The starting design was a nanobody modelled against a bacterial ribonuclease H, an enzyme that cleaves the RNA strand of RNA–DNA hybrids.

Target sequence: MKKIDVFTDGACKGNPGPGGWGVLLRMGPHEKEMSGRDPETTNNRMEMTAVIKALNALTEPCEVTLHTDSRYVIDGITKWVHGWKKKGWVNASKQPVRNADLWHDLIEAVARHRVQWEWVRGHSGHPENERVDQLASDAAQSAS

Starting nanobody: EVQLVESGGGLVQAGGSLRLSCVASGITSGKRGQAWYRQPPGNERDWVATINRRRIYYADSVKGRFTVSRDNAKNTLYLQMNSLEPEDTATYYCWDYYSYIWGQGTLVTVSS

This is the structural model for those sequences.
Amino acid sequence: MKKIDVFTDGACKGNPGPGGWGVLLRMGPHEKEMSGRDPETTNNRMEMTAVIKALNALTEPCEVTLHTDSRYVIDGITKWVHGWKKKGWVNASKQPVRNADLWHDLIEAVARHRVQWEWVRGHSGHPENERVDQLASDAAQSAS
Amino acid sequence: EVQLVESGGGLVQAGGSLRLSCVASGITSGKRGQAWYRQPPGNERDWVATINRRRIYYADSVKGRFTVSRDNAKNTLYLQMNSLEPEDTATYYCWDYYSYIWGQGTLVTVSS
């Protein structure tokens, strides 16, 4: 199984507002950048989208170390989705789980791989995190 | 203002079919996540299906019997329900993940 480092970030101008996502895929000496935009979104949706896009770009099962500064993504996929699935995607307030449309995509994407989650403190000087932050920010700017 | 209006409910015998519609105004449904939920009499709302830009996801209880589609030109979300069972009796609601609103619901009653 190939070992891949994945770095993701999302950006949004307003909440909701124009947004973008950025991805860096690294396998040994090889790197690939990806990005995209959304004219009306939220920061959390862009953070989720970055991860979904990164994992779906892998054409075979991989051992993935996924670096993100989003506690929302990590806590959701590792803790909250288990309960949501059991309760029919309704939260404690009897409303649909927020962003459940993307949580379905993320669950499916994660299931194809062996994913280790690595939280990265935002704005802490990590070069890869700075690269994906710039990709996401540039995409968000092009969406306005 | 965003509004969702469900229609197409009614009384049908077990084994029958119905097609529900959810017409949206004030939003563009083609790029947004939307869902069908249902509320059986005396019970809580439960997830039926979700459509987003990429895929359609179904609850296990409806897989193979229900099909979601949408017509972006009409801003309309559809639920084709086949092989209906009495357990499918519920008020059916559509949901929009961007604006966080419900429609008023449409009642489906499946008789044995």
């Amino acid at each position: 199984m190939k070992k891949i480092d994945v770095f993701t970030d999302g950006a949004c101008k307003g909440n909701p507002g124009p947004g973008g996502w950025g991805v860096l895929l690294r396998m040994g000496p090889h790197e690939k950048e990806m990005s995209g935009r959304d004219p009306e979104t939220t920061n959390n949706r862009m953070e989720m989208t970055a991860v979904i896009k990164a994992l779906n770009a892998l054409t075979e099962p991989c051992e993935v170390t996924l670096h993100t500064d989003s506690r929302y993504v990590i806590d959701g996929i590792t803790k909250w989705v288990h309960g949501w699935k059991k309760k029919g995607w309704v939260n404690a307030s009897k409303q649909p789980v927020r962003n459940a449309d993307l949580w379905h995509d993320l669950i499916e994407a994660v299931a194809r791989h062996r994913v280790q989650w690595e939280w990265v403190r935002g704005h802490s000087g990590h070069p890869e995190n700075e690269r994906v932050d710039q990709l996401a920010s540039d995409a968000a700017q092009s969406a306005s | 203002e965003v509004q969702l209006v469900e229609s197409g409910g009614g009384l049908v015998q077990a084994g029958g079919s119905l097609r529900l519609s959810c017409v949206a105004s004030g939003i563009t449904s083609g790029k947004r996540g939307q869902a069908w939920y249902r509320q059986p009499p005396g019970n809580e709302r439960d997830w039926v299906a979700t459509i987003n830009r990429r895929r359609i996801y179904y609850a296990d209880s409806v897989k193979g019997r229900f099909t979601v589609s949408r017509d972006n030109a009409k801003n309309t979300l559809y639920l084709q329900m086949n092989s209906l069972e009495p357990e499918d009796t519920a008020t059916y609601y559509c949901w929009d993940y961007y604006s966080y609103i419900w429609g008023q619901g449409t009642l489906v009653t499946v008789s044995s």

Residues are numbered sequentially along each chain, without an antibody numbering scheme. All structures and binding effects described here were computed, and none is an experimental result.

The nanobody lay across a target loop and the adjoining helix. Its framework residues Tyr37, Trp47 and Trp102, with Trp95 of CDR3, gathered around target Trp89, Val90 and Pro96, while framework Glu44 paired with target Lys94. CDR2 faced the helix bearing target Asp101, His104, Asp105 and Glu108, and the CDR3 tyrosines reached target Arg45, Arg98, Ala100 and Asp101. Each candidate was made from, and compared with, the best design at that point, called the parent.

The first candidate combined R32F in CDR1 with Y57R in CDR2. Arg32 had only grazed target Glu40, whereas Tyr57 had packed against target His104 and Asp105 and hydrogen-bonded to the latter. The pair was predicted to be severely damaging. No reliable pose emerged, so although removing a ring from the helix surface may have been costly, neither substitution could be singled out.

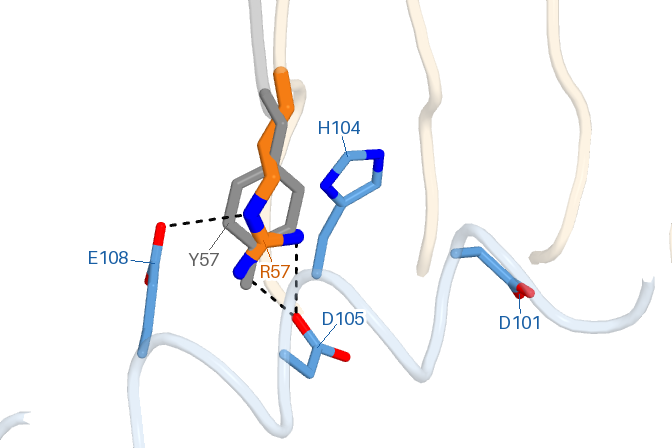
Y57R beside target Asp101, His104, Asp105 and Glu108, with the old side chain gray, the new one orange and target residues blue. Each close-up shows one of several predicted models, with close polar atoms joined by dashes; the text counts only contacts that most of the models share.

S99R and Y100E altered neighboring CDR3 positions. Ser99 had made no steady contact, and Tyr100 had packed against and hydrogen-bonded to target Arg98. This candidate outperformed the starting design in silico and became the parent. Glu100 formed a salt bridge with target Arg98, Arg99 found no stable partner, and binder Arg32 and Tyr98 gained hydrogen bonds to target Glu40. Matching an acid to the target's arginine plausibly helped, although the two substitutions were not separated.

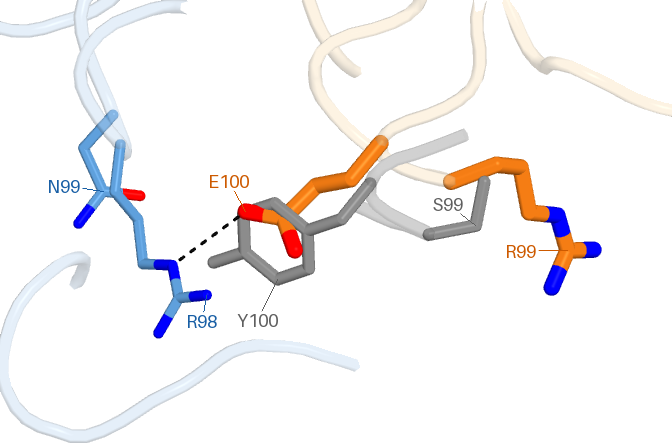
Y100E and S99R with target Arg98 and Asn99.

Y98L replaced the CDR3 tyrosine that now lay against target Glu40 and hydrogen-bonded to it. Predicted affinity rose, and the substitution was carried forward. Leu98 packed against target Pro16, Glu40 and Thr41, while binder Arg99 and Arg53 gained salt bridges to target Glu40 and Asp38, respectively. Binder Arg32 also lost its close approach to the like-charged target Arg45. The smaller side chain may have let the surrounding charges settle more favorably, outweighing the loss of its own hydrogen bond and one from the backbone of binder Trp47.

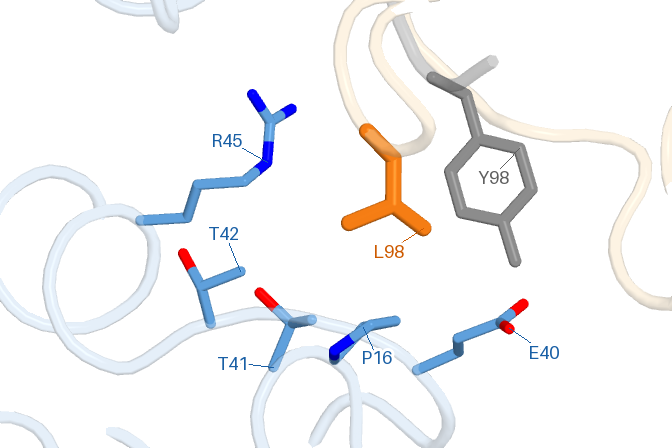
Y98L among target Pro16, Glu40, Thr41, Thr42 and Arg45.

Y97N was then paired with the reversion L98Y. In CDR3, Tyr97 had rested on target Asn99, Ala100 and Asp101, and Leu98 on target Pro16, Glu40 and Thr41. The candidate was far inferior by the score and could not be placed with confidence. Because earlier designs had docked with tyrosine at position 98, suspicion fell mainly on the loss of the ring at 97.

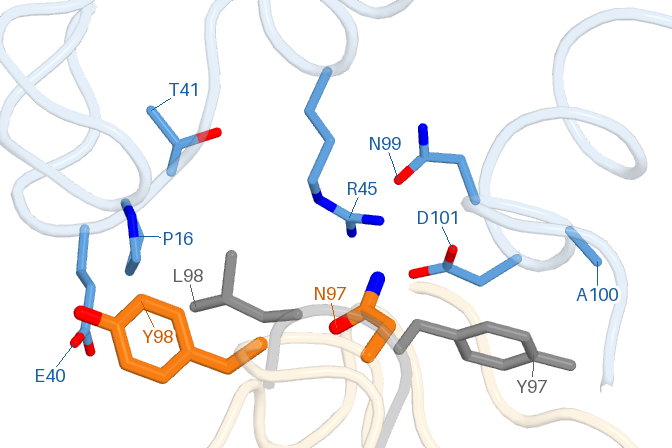
Y97N and L98Y, laid onto the parent's pose, near target Pro16, Glu40, Thr41, Asn99, Ala100 and Asp101.

Y97H alone put a smaller, more polar ring in place of the tyrosine covering target Asn99, Ala100 and Asp101. Predicted affinity fell steeply. His97 still reached target Ala100 and Asp101 but no longer Asn99, and binder Arg54 lost its salt bridge to target Asp105. Histidine probably covered too little of this patch, suggesting that aromatic character alone was insufficient.

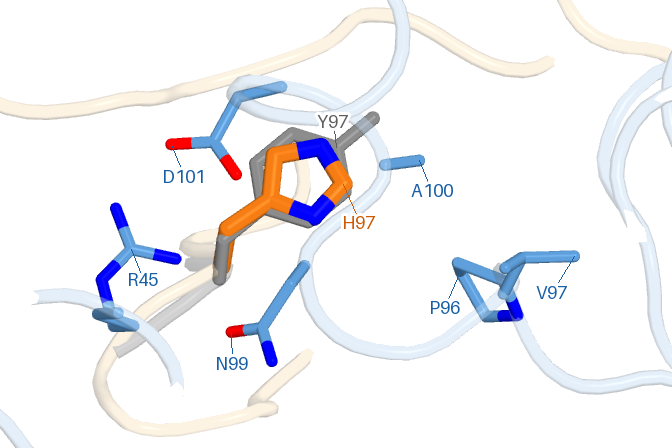
Y97H with target Pro96, Val97, Asn99, Ala100 and Asp101.

R99L exchanged the CDR3 arginine paired with target Glu40 for a hydrophobic residue. The candidate underperformed badly in silico. Leu99 made no lasting contact and the pose shifted, separating binder Tyr37 from target Val90, and binder Trp47 and Thr50 from target His104. In this parent, the salt bridge may have helped hold the whole nanobody in register.

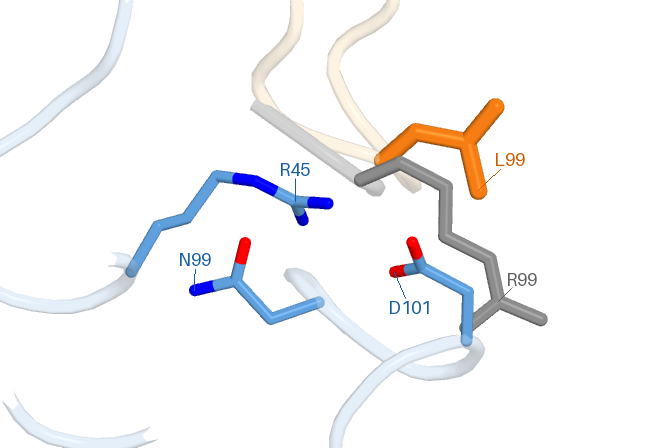
R99L near target Arg45, Asn99 and Asp101, with the parent laid onto the new pose.

Two CDR2 substitutions, N52K and Y57N, came next. Asn52 had hydrogen-bonded to target Asp105 and the backbone of Asp101, while Tyr57 had lain on target His104 and Asp105, with a hydrogen bond to the latter. By the score, the result was greatly inferior. Lys52 formed a salt bridge with target Asp105 and touched Asp101 and Leu102, but Asn57 kept only the His104 contact, and binder Arg53 and Arg54 lost their salt bridges. Crowding by the long lysine, loss of the ring, or both could have outweighed the new charge pair.

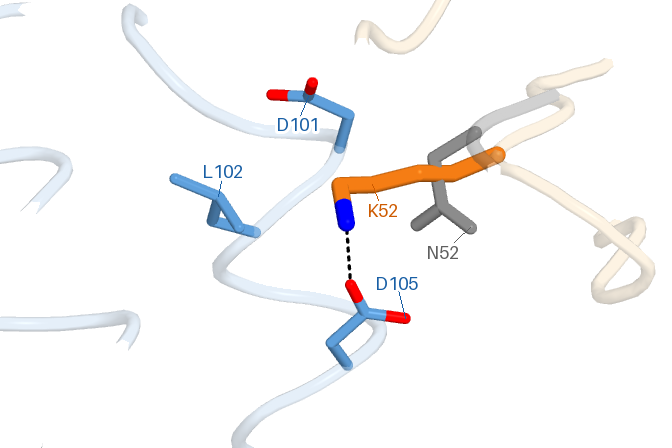
N52K with target Asp101, Leu102 and Asp105.

R55N in CDR2 was combined with W95N in CDR3. Arg55 had formed a salt bridge with target Glu108, and Trp95 had packed on target Pro96. Together they were predicted to be damaging. Asn55 hydrogen-bonded to target Asp105 instead, and Asn95 still touched Pro96. A small amide is probably a poorer partner for proline than a broad indole, but that effect could not be distinguished from the lost salt bridge.

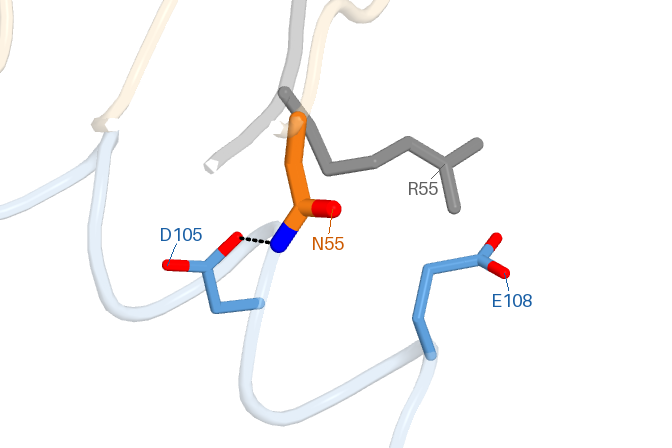
R55N with target Asp105 and Glu108.

N52S shortened the CDR2 residue that hydrogen-bonded to target Asp105 and the Asp101 backbone. It was predicted to be advantageous, and this candidate became the parent. Ser52 kept the bond to Asp105 and packed against Asp101, perhaps because a compact hydroxyl fitted more easily against the helix. The contacts did not fully explain the gain, since the backbone bond disappeared, as did the links from binder Arg54 to the charge of target Asp105 and from binder Leu98 to target Pro16.

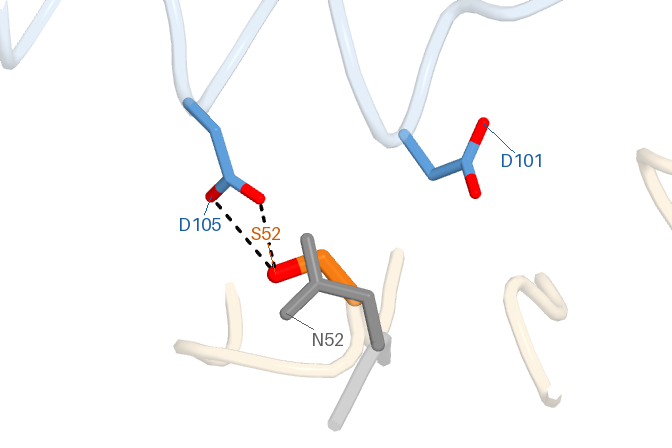
N52S with target Asp101 and Asp105.

S29M and G33H enlarged two CDR1 residues that had merely brushed target Glu40 and Asp101, respectively. Predicted affinity dropped sharply. Met29 found no steady partner, while His33 packed against and hydrogen-bonded to target Asp101. However, binder Ser52 lost contact with that aspartate, and binder Tyr97 with target Asn99. The histidine may have displaced more useful neighbors, although it was not tested alone.

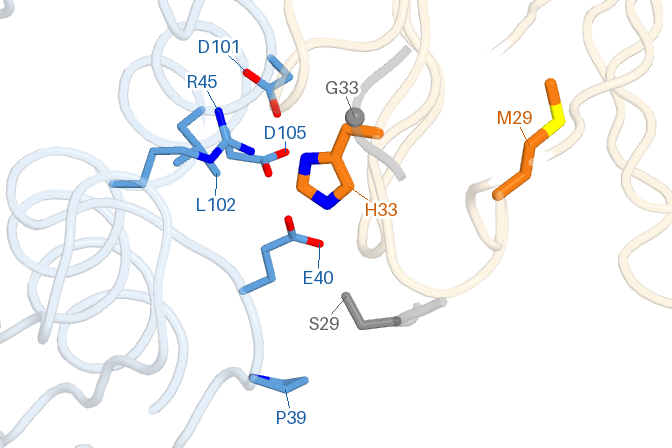
G33H and S29M near target Pro39, Glu40, Arg45, Asp101, Leu102 and Asp105.

K31R in CDR1 accompanied R54V in CDR2. Lys31 had no consistent target contact, and Arg54 now only packed against target Asp105. The pair was predicted to be tolerated without clear benefit, so the parent was kept. Arg31 remained unengaged and Val54 preserved the packing, suggesting that position 54 did not need a charge.

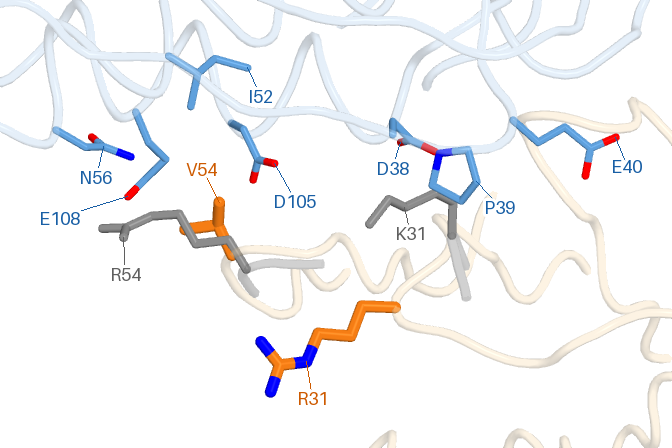
R54V and K31R near target Asp38, Glu40, Asn56, Asp105 and Glu108.

R54T placed a small polar side chain where the arginine had leaned on target Asp105. Predicted affinity was essentially unchanged. Thr54 scarcely reached the aspartate, implying that even this packing contributed little.

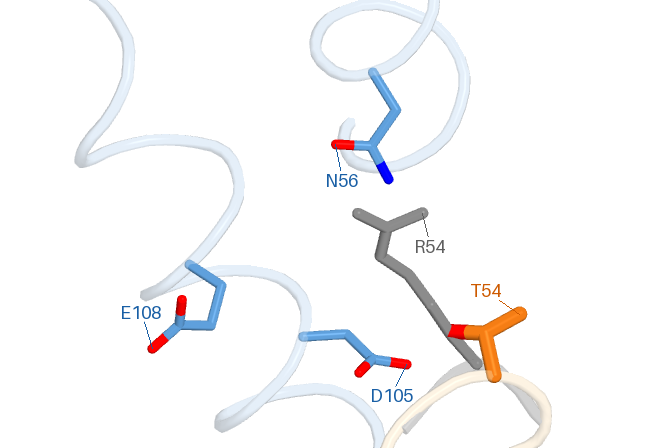
R54T with target Asn56, Asp105 and Glu108.

R55Y replaced the CDR2 arginine that packed against and paired with target Glu108. The candidate performed on a par with the parent in silico and was not adopted. Tyr55 only skimmed target Asn56 and Asp105, while binder Arg32 gained a salt bridge to target Glu40. The Glu108 pairing was apparently dispensable or compensated, which pointed tentatively to W95N as the cause of the earlier loss with R55N.

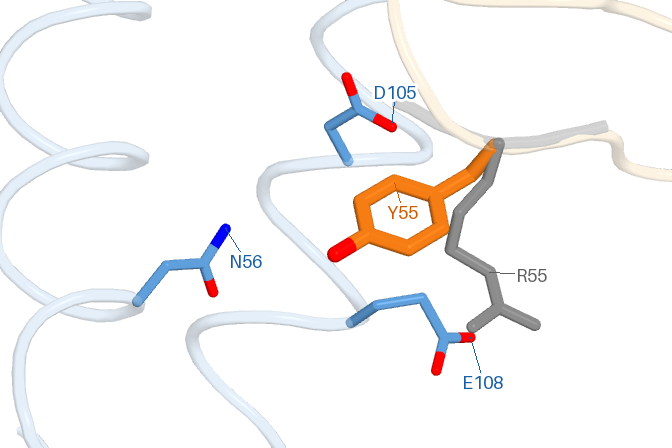
R55Y with target Asn56, Asp105 and Glu108.

K31R was also examined alone, at the CDR1 position where lysine had no stable partner. By the score, it was about equivalent to the parent. Arg31 likewise made no steady contact, as might be expected of a like-charged exchange away from the interface.

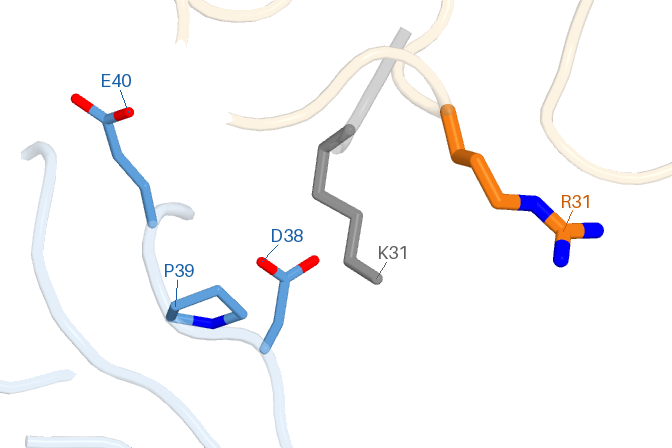
K31R near target Asp38, Pro39 and Glu40.

Y57W enlarged the CDR2 ring that packed on target His104 and Asp105 and hydrogen-bonded to Asp105. The substitution was predicted to be tolerated but not advantageous, and the parent stood. Trp57 retained only the His104 contact. Aromatic packing therefore seemed more important here than the hydroxyl, consistent with the poor showing of the candidates carrying arginine or asparagine, though both had a second substitution.

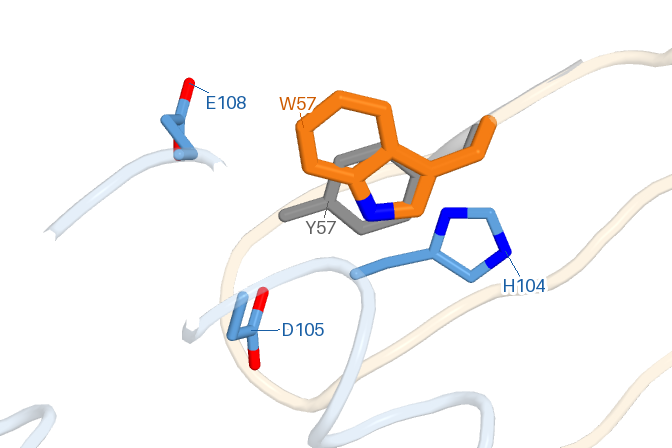
Y57W with target His104, Asp105 and Glu108.

Y97K put a flexible, positively charged chain in place of the CDR3 ring on target Asn99, Ala100 and Asp101. It underperformed the parent by a wide margin in silico, and no dependable pose was obtained. Together with the histidine and asparagine variants, this suggested that the patch needed a broad ring, for which a possible charge pair with Asp101 was no replacement.

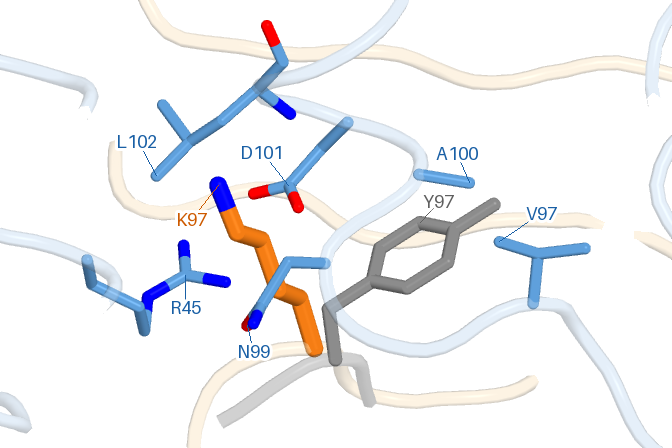
Y97K, laid onto the parent's pose, near target Arg45, Val97, Asn99, Ala100, Asp101 and Leu102.

The best design overall carried N52S, Y98L, S99R and Y100E. It was far superior to the starting design by the score, and its interface was predicted with confidence.

Final nanobody: EVQLVESGGGLVQAGGSLRLSCVASGITSGKRGQAWYRQPPGNERDWVATISRRRIYYADSVKGRFTVSRDNAKNTLYLQMNSLEPEDTATYYCWDYLREIWGQGTLVTVSS

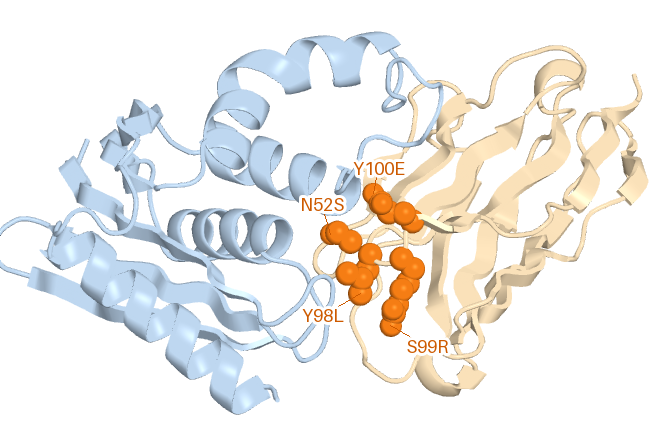
The final complex, with the target pale blue, the nanobody pale orange and side chains that differ from the start shown as orange spheres.

The predictions favored a binder with aromatic surfaces along the target's loop and helix. Tyr97 over target Asn99, Ala100 and Asp101 was the clearest requirement, with tyrosine or tryptophan at 57 against target His104 and, less certainly, Trp95 on target Pro96. Framework Tyr37, Glu44, Trp47 and Trp102 also remained in contact with the loop but were never varied. In CDR3, the preferred arrangement was Leu98 against target Glu40 and Thr41, a basic Arg99 for target Glu40 and an acidic Glu100 for target Arg98. Position 52 was best served by a small hydrogen-bond donor to target Asp105, whereas 31, 54 and 55 accepted the single replacements tried. The predictions argued against replacing Tyr97 or making position 99 hydrophobic and, on the weaker evidence of paired substitutions, against adding bulk at 33 or 52 or removing the rings at 57 and 95.